The target is the heterocyst frequency control protein PatD, from Nostocaceae.

Target sequence: MLEVNNLFNQIERCSYLKTAQTDNKNIEALADTWNNYLKTLHEAIAESNTAKQIAQRDYEKVQALAIAWEKQMQVALTNSSEEEVRQALAHKQIYTARARQLKTLVERHIIHISTLKTQLAYWENQPYSQVS

Starting minibinder sequence: SLIQLLKYLLELLAYFWKKYKRLMKKMAEKGNIDEEIDKEIKKTTKQIIETQKAIEEVMKKLA

Predicted starting complex, target first:
């Protein structure tokens, strides 16, 4: 998590803070605004992780169903039951298609989480103390 | 005042992250890919990046 005190300390070291007592209220309001920003960013990350976990869990359930129908199709083939093969294949195809949709959704959530983390790291890795 | 501008930009950034959070929640509730939600996520992400660049410039002037 980005340390609010570190950013706040950098602002207090600006030369204009040494000359203006009336800016203390503005600096405190800025710190409050910064805390709200960090909270909102962390909440967005948490929401995105929850969405990914749900999609992944659903994917695993549907993938297991597709595998189960594949096994049922193999049994039906062994028994030479054309109707059971046809039914098992139809179910397998439905669940395989749904699993692909869920896999794509998981990948979209991964990309969104990566975007959020890159934005968080951008702030944490900004040069804040040393300027040559 | 540069402090007032910085405060405004941080408030704007928080607004965009709140919108981003709501879009992620909508995507999770849909349980499927939604092109309109993806379009809004991309737009909101661009607005966030632009606002962060503005904040960086203000902080350079404050240093």
């Amino acid at each position: 998590m980005l340390e609010v005190n570190n950013l706040f300390n950098q602002i207090e070291r600006c030369s204009y803070l040494k000359t203006a007592q009336t800016d203390n209220k503005n600096i405190e309001a800025l710190a409050d605004t910064w805390n709200n920003y960090l909270k909102t960013l962390h909440e967005a990350i948490a929401e995105s992780n929850t969405a990914k976990q749900i999609a992944q869990r659903d994917y695993e359930k549907v993938q297991a169903l597709a595998i189960a129908w594949e096994k049922q199709m193999q049994v039906a083939l062994t028994n030479s039951s054309e109707e059971e093969v046809r039914q098992a294949l139809a179910h397998k195809q439905i669940y395989t298609a749904r699993a692909r949709q869920l896999k794509t959704l998981v990948e979209r959530h991964i990309i969104h989480i990566s975007t959020l983390k890159t934005q968080l790291a951008y702030w944490e890795n900004q040069p804040y103390s040393q300027v040559s | 005042s540069l402090i007032q501008l910085l405060k405004y930009l941080l408030e704007l950034l928080a607004y965009f992250w709140k919108k981003y959070k709501r879009l992620m929640k909508k995507m999770a509730e849909k349980g499927n890919i939604d092109e309109e939600i993806d379009k809004e996520i991309k737009k909101t992400t661009k607005q966030i990046i632009e606002t962060q660049k503005a904040i960086e410039e203000v902080m350079k002037k404050l240093a």

All structures and binding changes here are computed predictions, not measurements.

## Design 1: L10E

Problem: Each design alters the template, the best binder so far, which is initially the starting sequence. What does L10E do in its first helix?

Solution: L10E scores below the template and is dropped. Neither version docks reliably, so contacts cannot explain the cost of trading a hydrophobic side chain for a charged one.

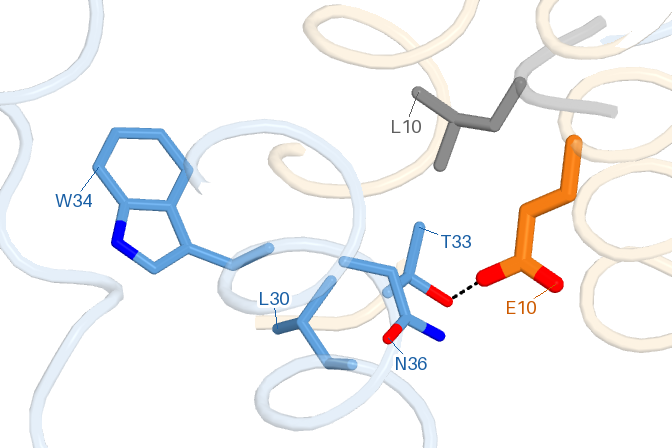
L10E, with the old side chain in gray, the new one in orange, and target Leu30, Thr33, Trp34 and Asn36 in blue. Throughout, dashed lines are the polar contacts of just the one model drawn; the text follows the consensus of the predictions, so the two can differ.

## Design 2: A63Q

Problem: Does A63Q, at the binder's C-terminus, make a difference?

Solution: A63Q ranks about level with the template, which stays. The longer, polar side chain only grazes target Gln10, apparently too little to matter.

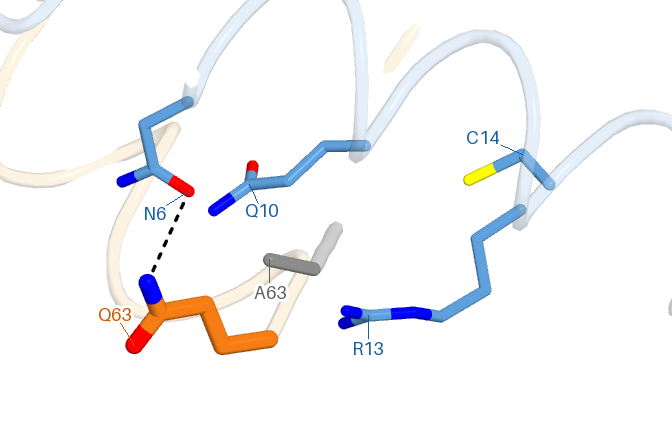
A63Q with target Asn6, Gln10, Arg13 and Cys14.

## Design 3: I33L

Problem: How does I33L fare in the loop between the binder's helices?

Solution: I33L is computed to be roughly neutral and is not kept. The two side chains are similarly large and hydrophobic, and the binder's placement is uncertain with either.

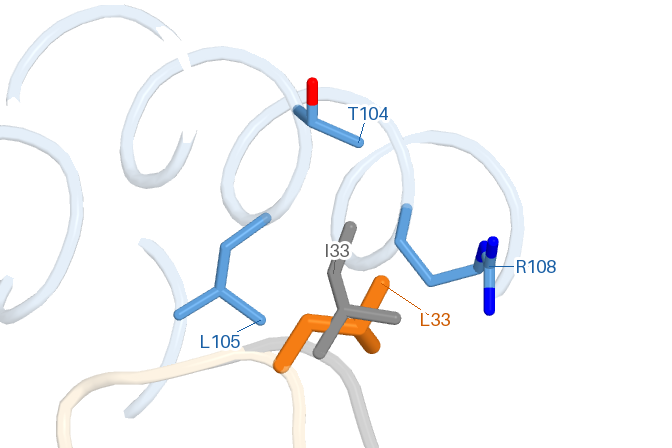
I33L with target Thr104, Leu105 and Arg108.

## Design 4: W17S

Problem: What happens when W17S removes a large aromatic group from the first helix?

Solution: W17S scores about the same as the template, and binder Trp17 stays. With neither version reliably docked, this says little about the ring's value in a formed interface.

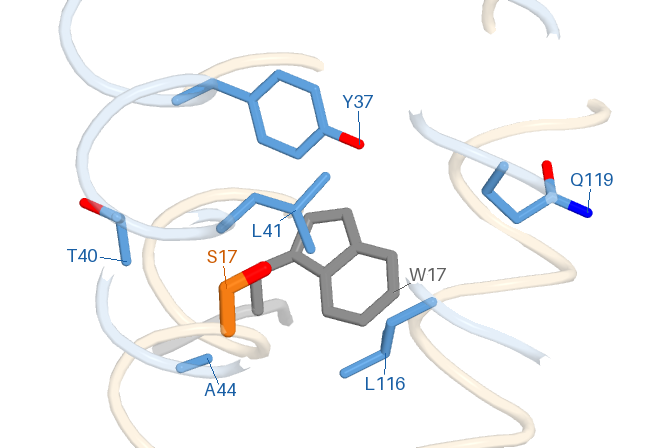
W17S with target Tyr37, Leu41, Leu116 and Gln119.

## Design 5: A14V/G31A

Problem: A14V/G31A enlarges one residue in the first helix and one in the loop. What follows?

Solution: The pair leaves predicted binding essentially unchanged and is set aside. Docking remains uncertain, so there are no trustworthy contacts to compare.

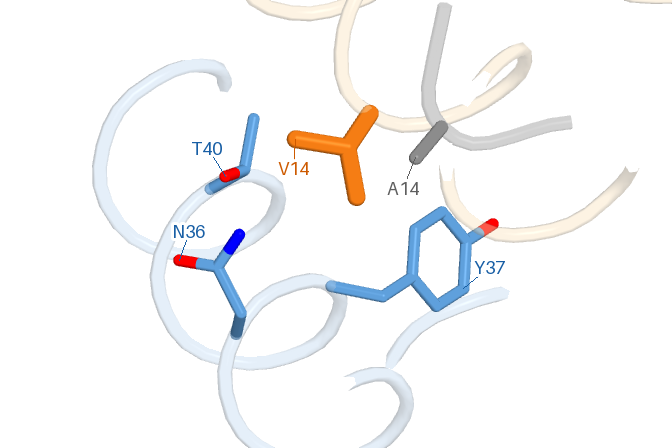
A14V with target Asn36, Tyr37 and Thr40.

## Design 6: T45M

Problem: What is the effect of T45M in the second helix?

Solution: T45M ranks alongside the template and is not adopted. The long, flexible methionine reaches target Thr115, but that contact brings no evident advantage.

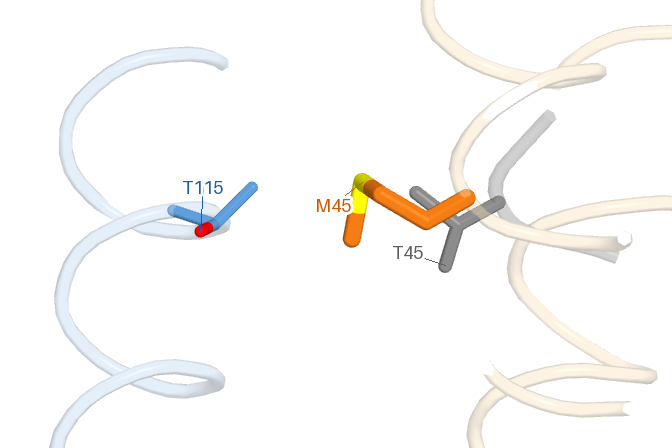
T45M with target Thr115.

## Design 7: A14T

Problem: How does A14T, which puts a small polar side chain in the first helix, compare?

Solution: A14T is predicted to boost binding greatly, and this design becomes the template. The previously unsettled binder now takes a defined position, with its Thr14 against target Thr40. Similarly shaped valine gives no such gain alongside G31A in design 5, which suggests that the hydroxyl suits this partly polar spot.

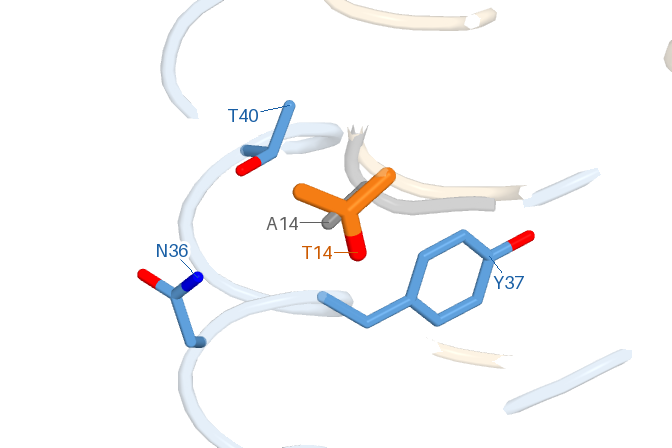
A14T with target Asn36, Tyr37 and Thr40.

## Design 8: E56I

Problem: With Thr14 in the binder, what does E56I do in the second helix?

Solution: E56I is computed to be unfavorable and is discarded. Binder Glu56 lies against target Leu2, whereas isoleucine meets target Tyr122. Distant contacts shift too: binder Leu10 gains target Tyr37, while binder Met27 loses target Arg108. These exchanges do not clearly explain the decline.

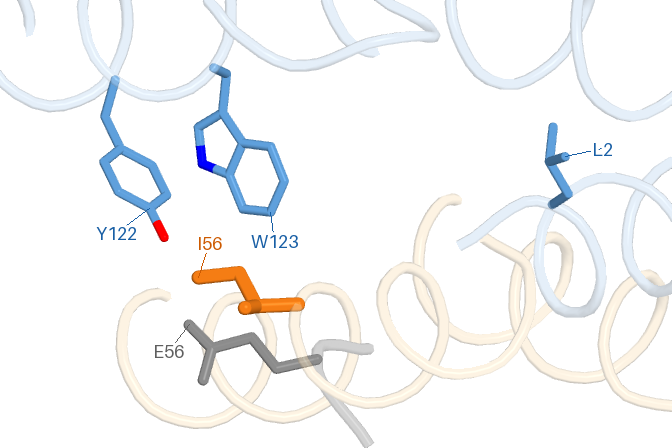
E56I with target Leu2, Tyr122 and Trp123.

## Design 9: W17S

Problem: How does W17S fare on the current template?

Solution: This time W17S scores far below the template, so the binder keeps Trp17. Its ring hydrogen-bonds to target Tyr37 and nestles among that residue, Leu41, Leu116 and Gln119. Serine merely brushes target Tyr37, Thr40 and Ala44, probably leaving a largely hydrophobic pocket unfilled. The contrast with design 4 suggests that an anchor shows its worth only once the binder docks.

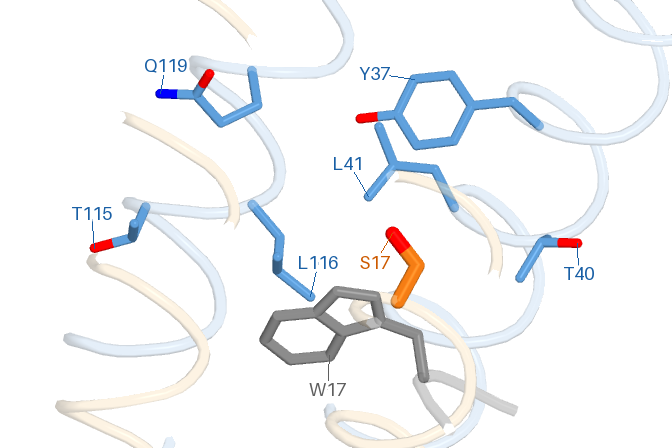
W17S with target Tyr37, Leu41, Leu116 and Gln119.

## Design 10: I33N

Problem: What if I33N makes the loop more polar?

Solution: I33N is predicted to impair binding severely and is rejected. Binder Ile33 rests on target Thr104, Leu105 and Arg108, while asparagine only skims target Gln101. Binder Met27 and Ile41 also lose target Arg108 and His112, respectively. A hydrophobic loop residue seems to hold this end of the binder down.

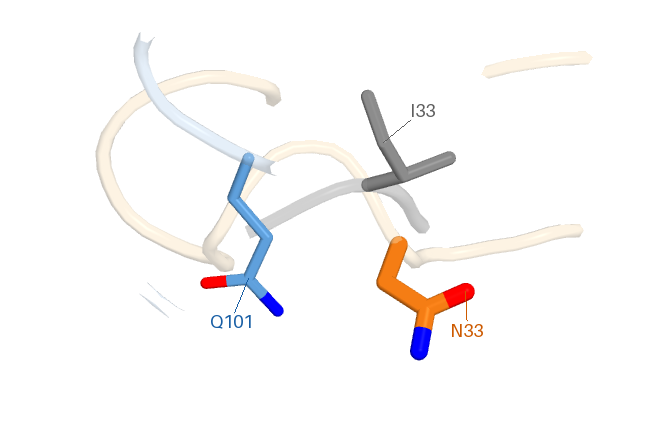
I33N with target Gln101, the old binder overlaid on the new pose.

## Design 11: L13F

Problem: How does the first helix respond to the aromatic mutation L13F?

Solution: L13F ranks far lower, and the template stands. Binder Leu13 fits against target Tyr37 and Trp123, but with phenylalanine the binder no longer docks reliably. The rigid ring may be too bulky for the space beside these aromatic residues.

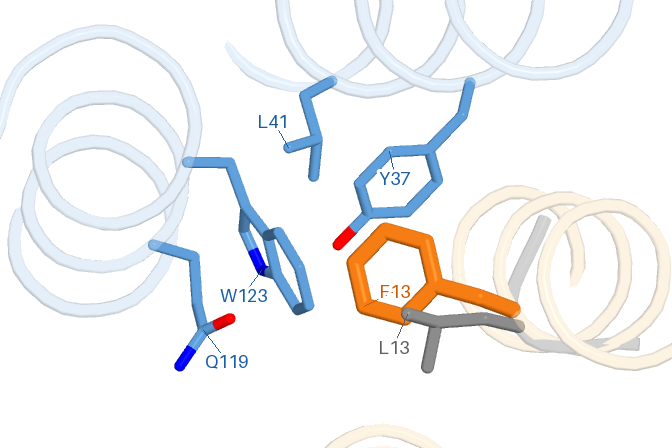
L13F overlaid on the template's pose, with target Tyr37, Leu41, Gln119 and Trp123.

## Design 12: I55V

Problem: Does trimming a carbon from the second helix with I55V matter?

Solution: I55V scores roughly even with the template and is not retained. Valine sits against target Trp123, which isoleucine hardly reaches. Elsewhere, gains such as binder Glu56 on target Tyr122 may offset losses such as binder Met27 on target Arg108.

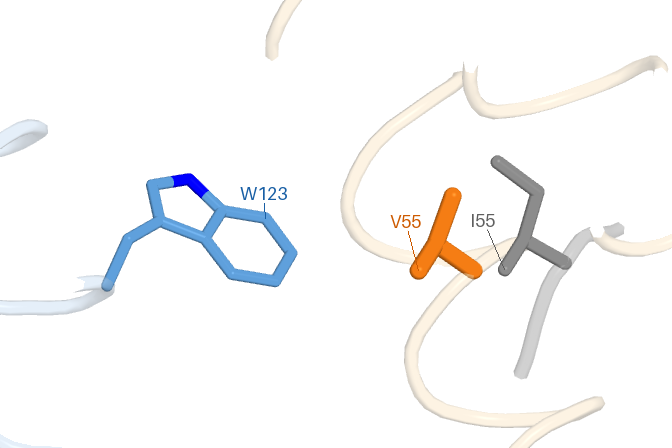
I55V with target Trp123.

## Design 13: Q4Y/G31E

Problem: What comes of Q4Y/G31E, which adds a ring to the first helix and a charge to the loop?

Solution: The pair is predicted to diminish binding sharply and is dropped. Binder Gln4 grazes target Asn26, whereas tyrosine finds no stable partner. Binder residue 31 keeps its backbone hydrogen bond to target Arg98, but binder Lys18 and Tyr20 lose target Thr40 and Leu116 as other contacts form. Replacing flexible glycine might strain the loop, though neither mutation is tested alone.

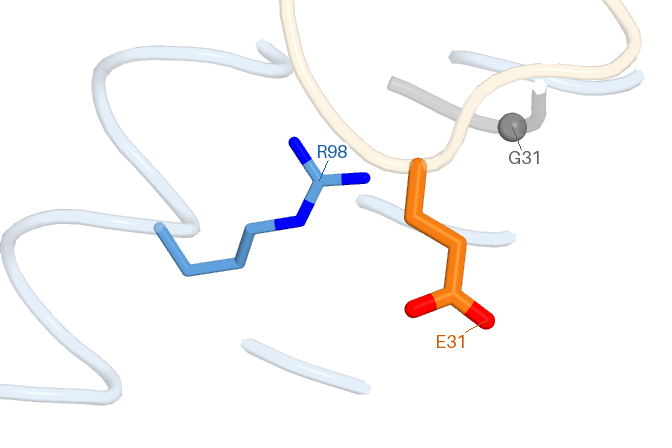
G31E with target Arg98, the old binder overlaid on the new pose.

## Design 14: L13Y/K21G

Problem: Where does L13Y/K21G, a double mutation in the first helix, rank?

Solution: It ranks far lower, and neither mutation is kept. In the template, binder Leu13 meets target Tyr37 and Trp123, and binder Lys21 forms salt bridges with target Glu43 and Glu47. The variant has no dependable placement. Tyrosine may crowd the site, echoing L13F, and glycine may loosen the helix, but their effects cannot be separated.

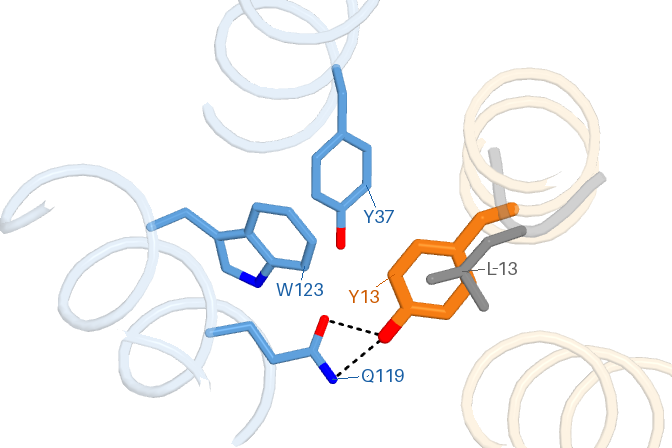
L13Y with target Tyr37, Gln119 and Trp123.

## Design 15: T14V

Problem: T14V swaps a hydroxyl for a methyl in the first helix. What is the result?

Solution: T14V is computed to be strongly unfavorable, so binder Thr14 remains. Valine leans on target Tyr37 instead of Thr40. Binder Trp17 loses its hydrogen bond to that tyrosine, and binder Lys18 leaves target Thr40. Since the shape hardly changes, the hydroxyl probably helps position the helix, although no hydrogen bond from it to the target is seen.

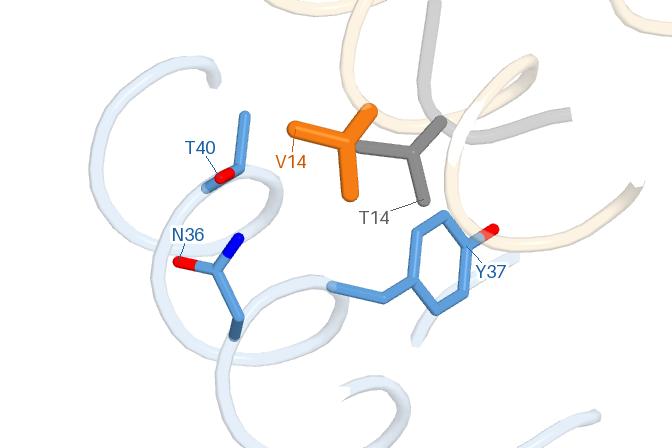
T14V with target Asn36, Tyr37 and Thr40.

## Design 16: K7I/Y20K

Problem: What does K7I/Y20K do by removing one lysine from the first helix and adding another?

Solution: K7I/Y20K scores above the template and replaces it. Binder Ile7 keeps the lysine's contacts with target Ala29 and Thr33 and adds Leu30. Binder Lys20 still touches target His112, but lacks the tyrosine's hydrogen bond to it and its contact with target Leu116. Binder Trp17 also loses its hydrogen bond to target Tyr37. Better hydrophobic packing at binder position 7 could outweigh these losses, but the gain can be assigned only to the pair.

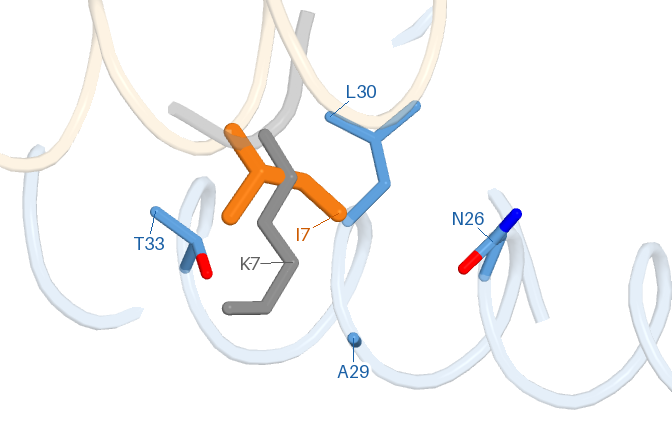
K7I with target Asn26, Ala29, Leu30 and Thr33.

## Design 17: K21T

Problem: On this new template, what follows from shortening a first-helix side chain with K21T?

Solution: K21T is predicted to improve binding and is carried forward. Here binder Lys21 lies against target Ala44 and Glu47 without its earlier salt bridges. Threonine keeps the Ala44 contact and hydrogen-bonds to target His112, while binder Trp17 regains its bond to target Tyr37. The compact polar residue may seat the helix better, even though binder Gly31 and Glu56 lose hydrogen bonds to target Arg98 and Tyr122.

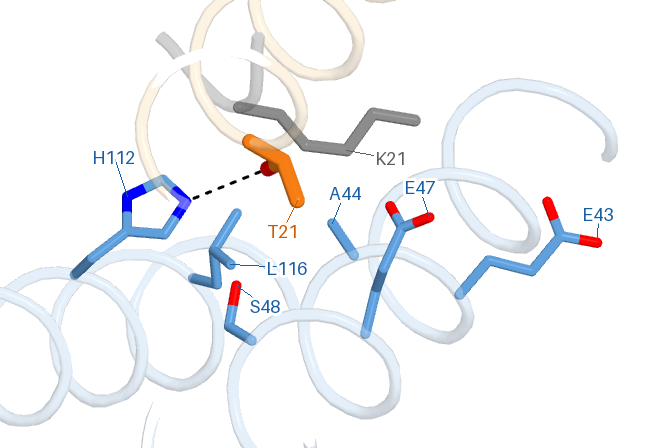
K21T with target Glu43, Ala44, Glu47 and His112.

## Design 18: L6I/L10V

Problem: How does L6I/L10V, which puts two beta-branched residues in the first helix, compare?

Solution: The pair is computed to be about neutral, and the template is unchanged. Binder residue 6 moves from target Leu30 to Leu7. Binder Val10 keeps the leucine's contacts with target Thr33 and Tyr37 and adds Trp34. This patch appears to accept more than one aliphatic arrangement.

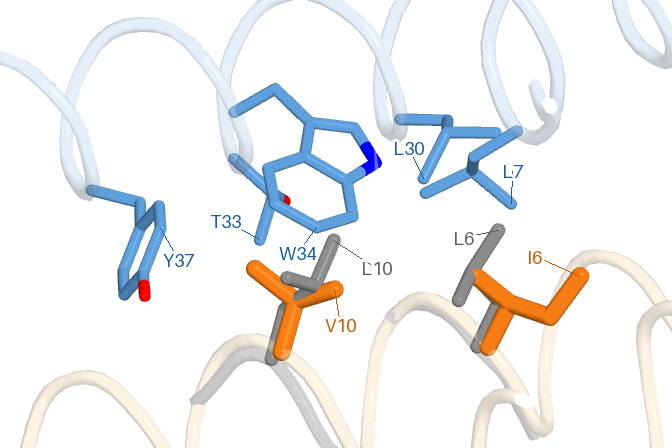
L6I/L10V with target Leu7, Leu30, Thr33, Trp34 and Tyr37.

## What the predictions favor

Design 17 is the best overall. It carries K7I/A14T/Y20K/K21T, ranks far higher than the start and has a confidently predicted interface.

Final sequence: SLIQLLIYLLELLTYFWKKKTRLMKKMAEKGNIDEEIDKEIKKTTKQIIETQKAIEEVMKKLA

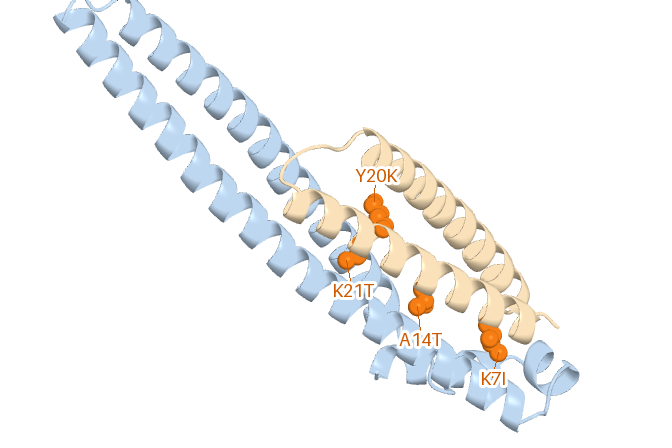
The final complex, with the target in pale blue, the binder in pale orange and the K7I/A14T/Y20K/K21T side chains as orange spheres.

The predictions favor a binder whose first helix carries most of the interface. At its center, bulky Trp17 fills the site lined by target Tyr37, Leu41 and Leu116. Small hydroxyl-bearing residues suit the turns on either side, with binder Thr14 on target Thr40 and binder Thr21 bonded to target His112. Aliphatic side chains at binder positions 3, 6, 7, 10 and 13 cover the target surface around Leu30, Thr33 and Tyr37, though Ile7 is supported only together with Lys20.

In the loop, hydrophobic binder Ile33 rests on target Thr104 and Leu105. The second helix adds contacts whose importance is untested, including binder Asp38 in a salt bridge with target Arg108, binder Gln52 hydrogen-bonded to target Gln119, and binder Met59 against target Trp123.

In the binder, the predictions argue against an aromatic ring at position 13, alanine or valine at 14, serine at 17 and asparagine at 33. They also disfavor L10E, E56I and the Q4Y/G31E pair, for less certain reasons.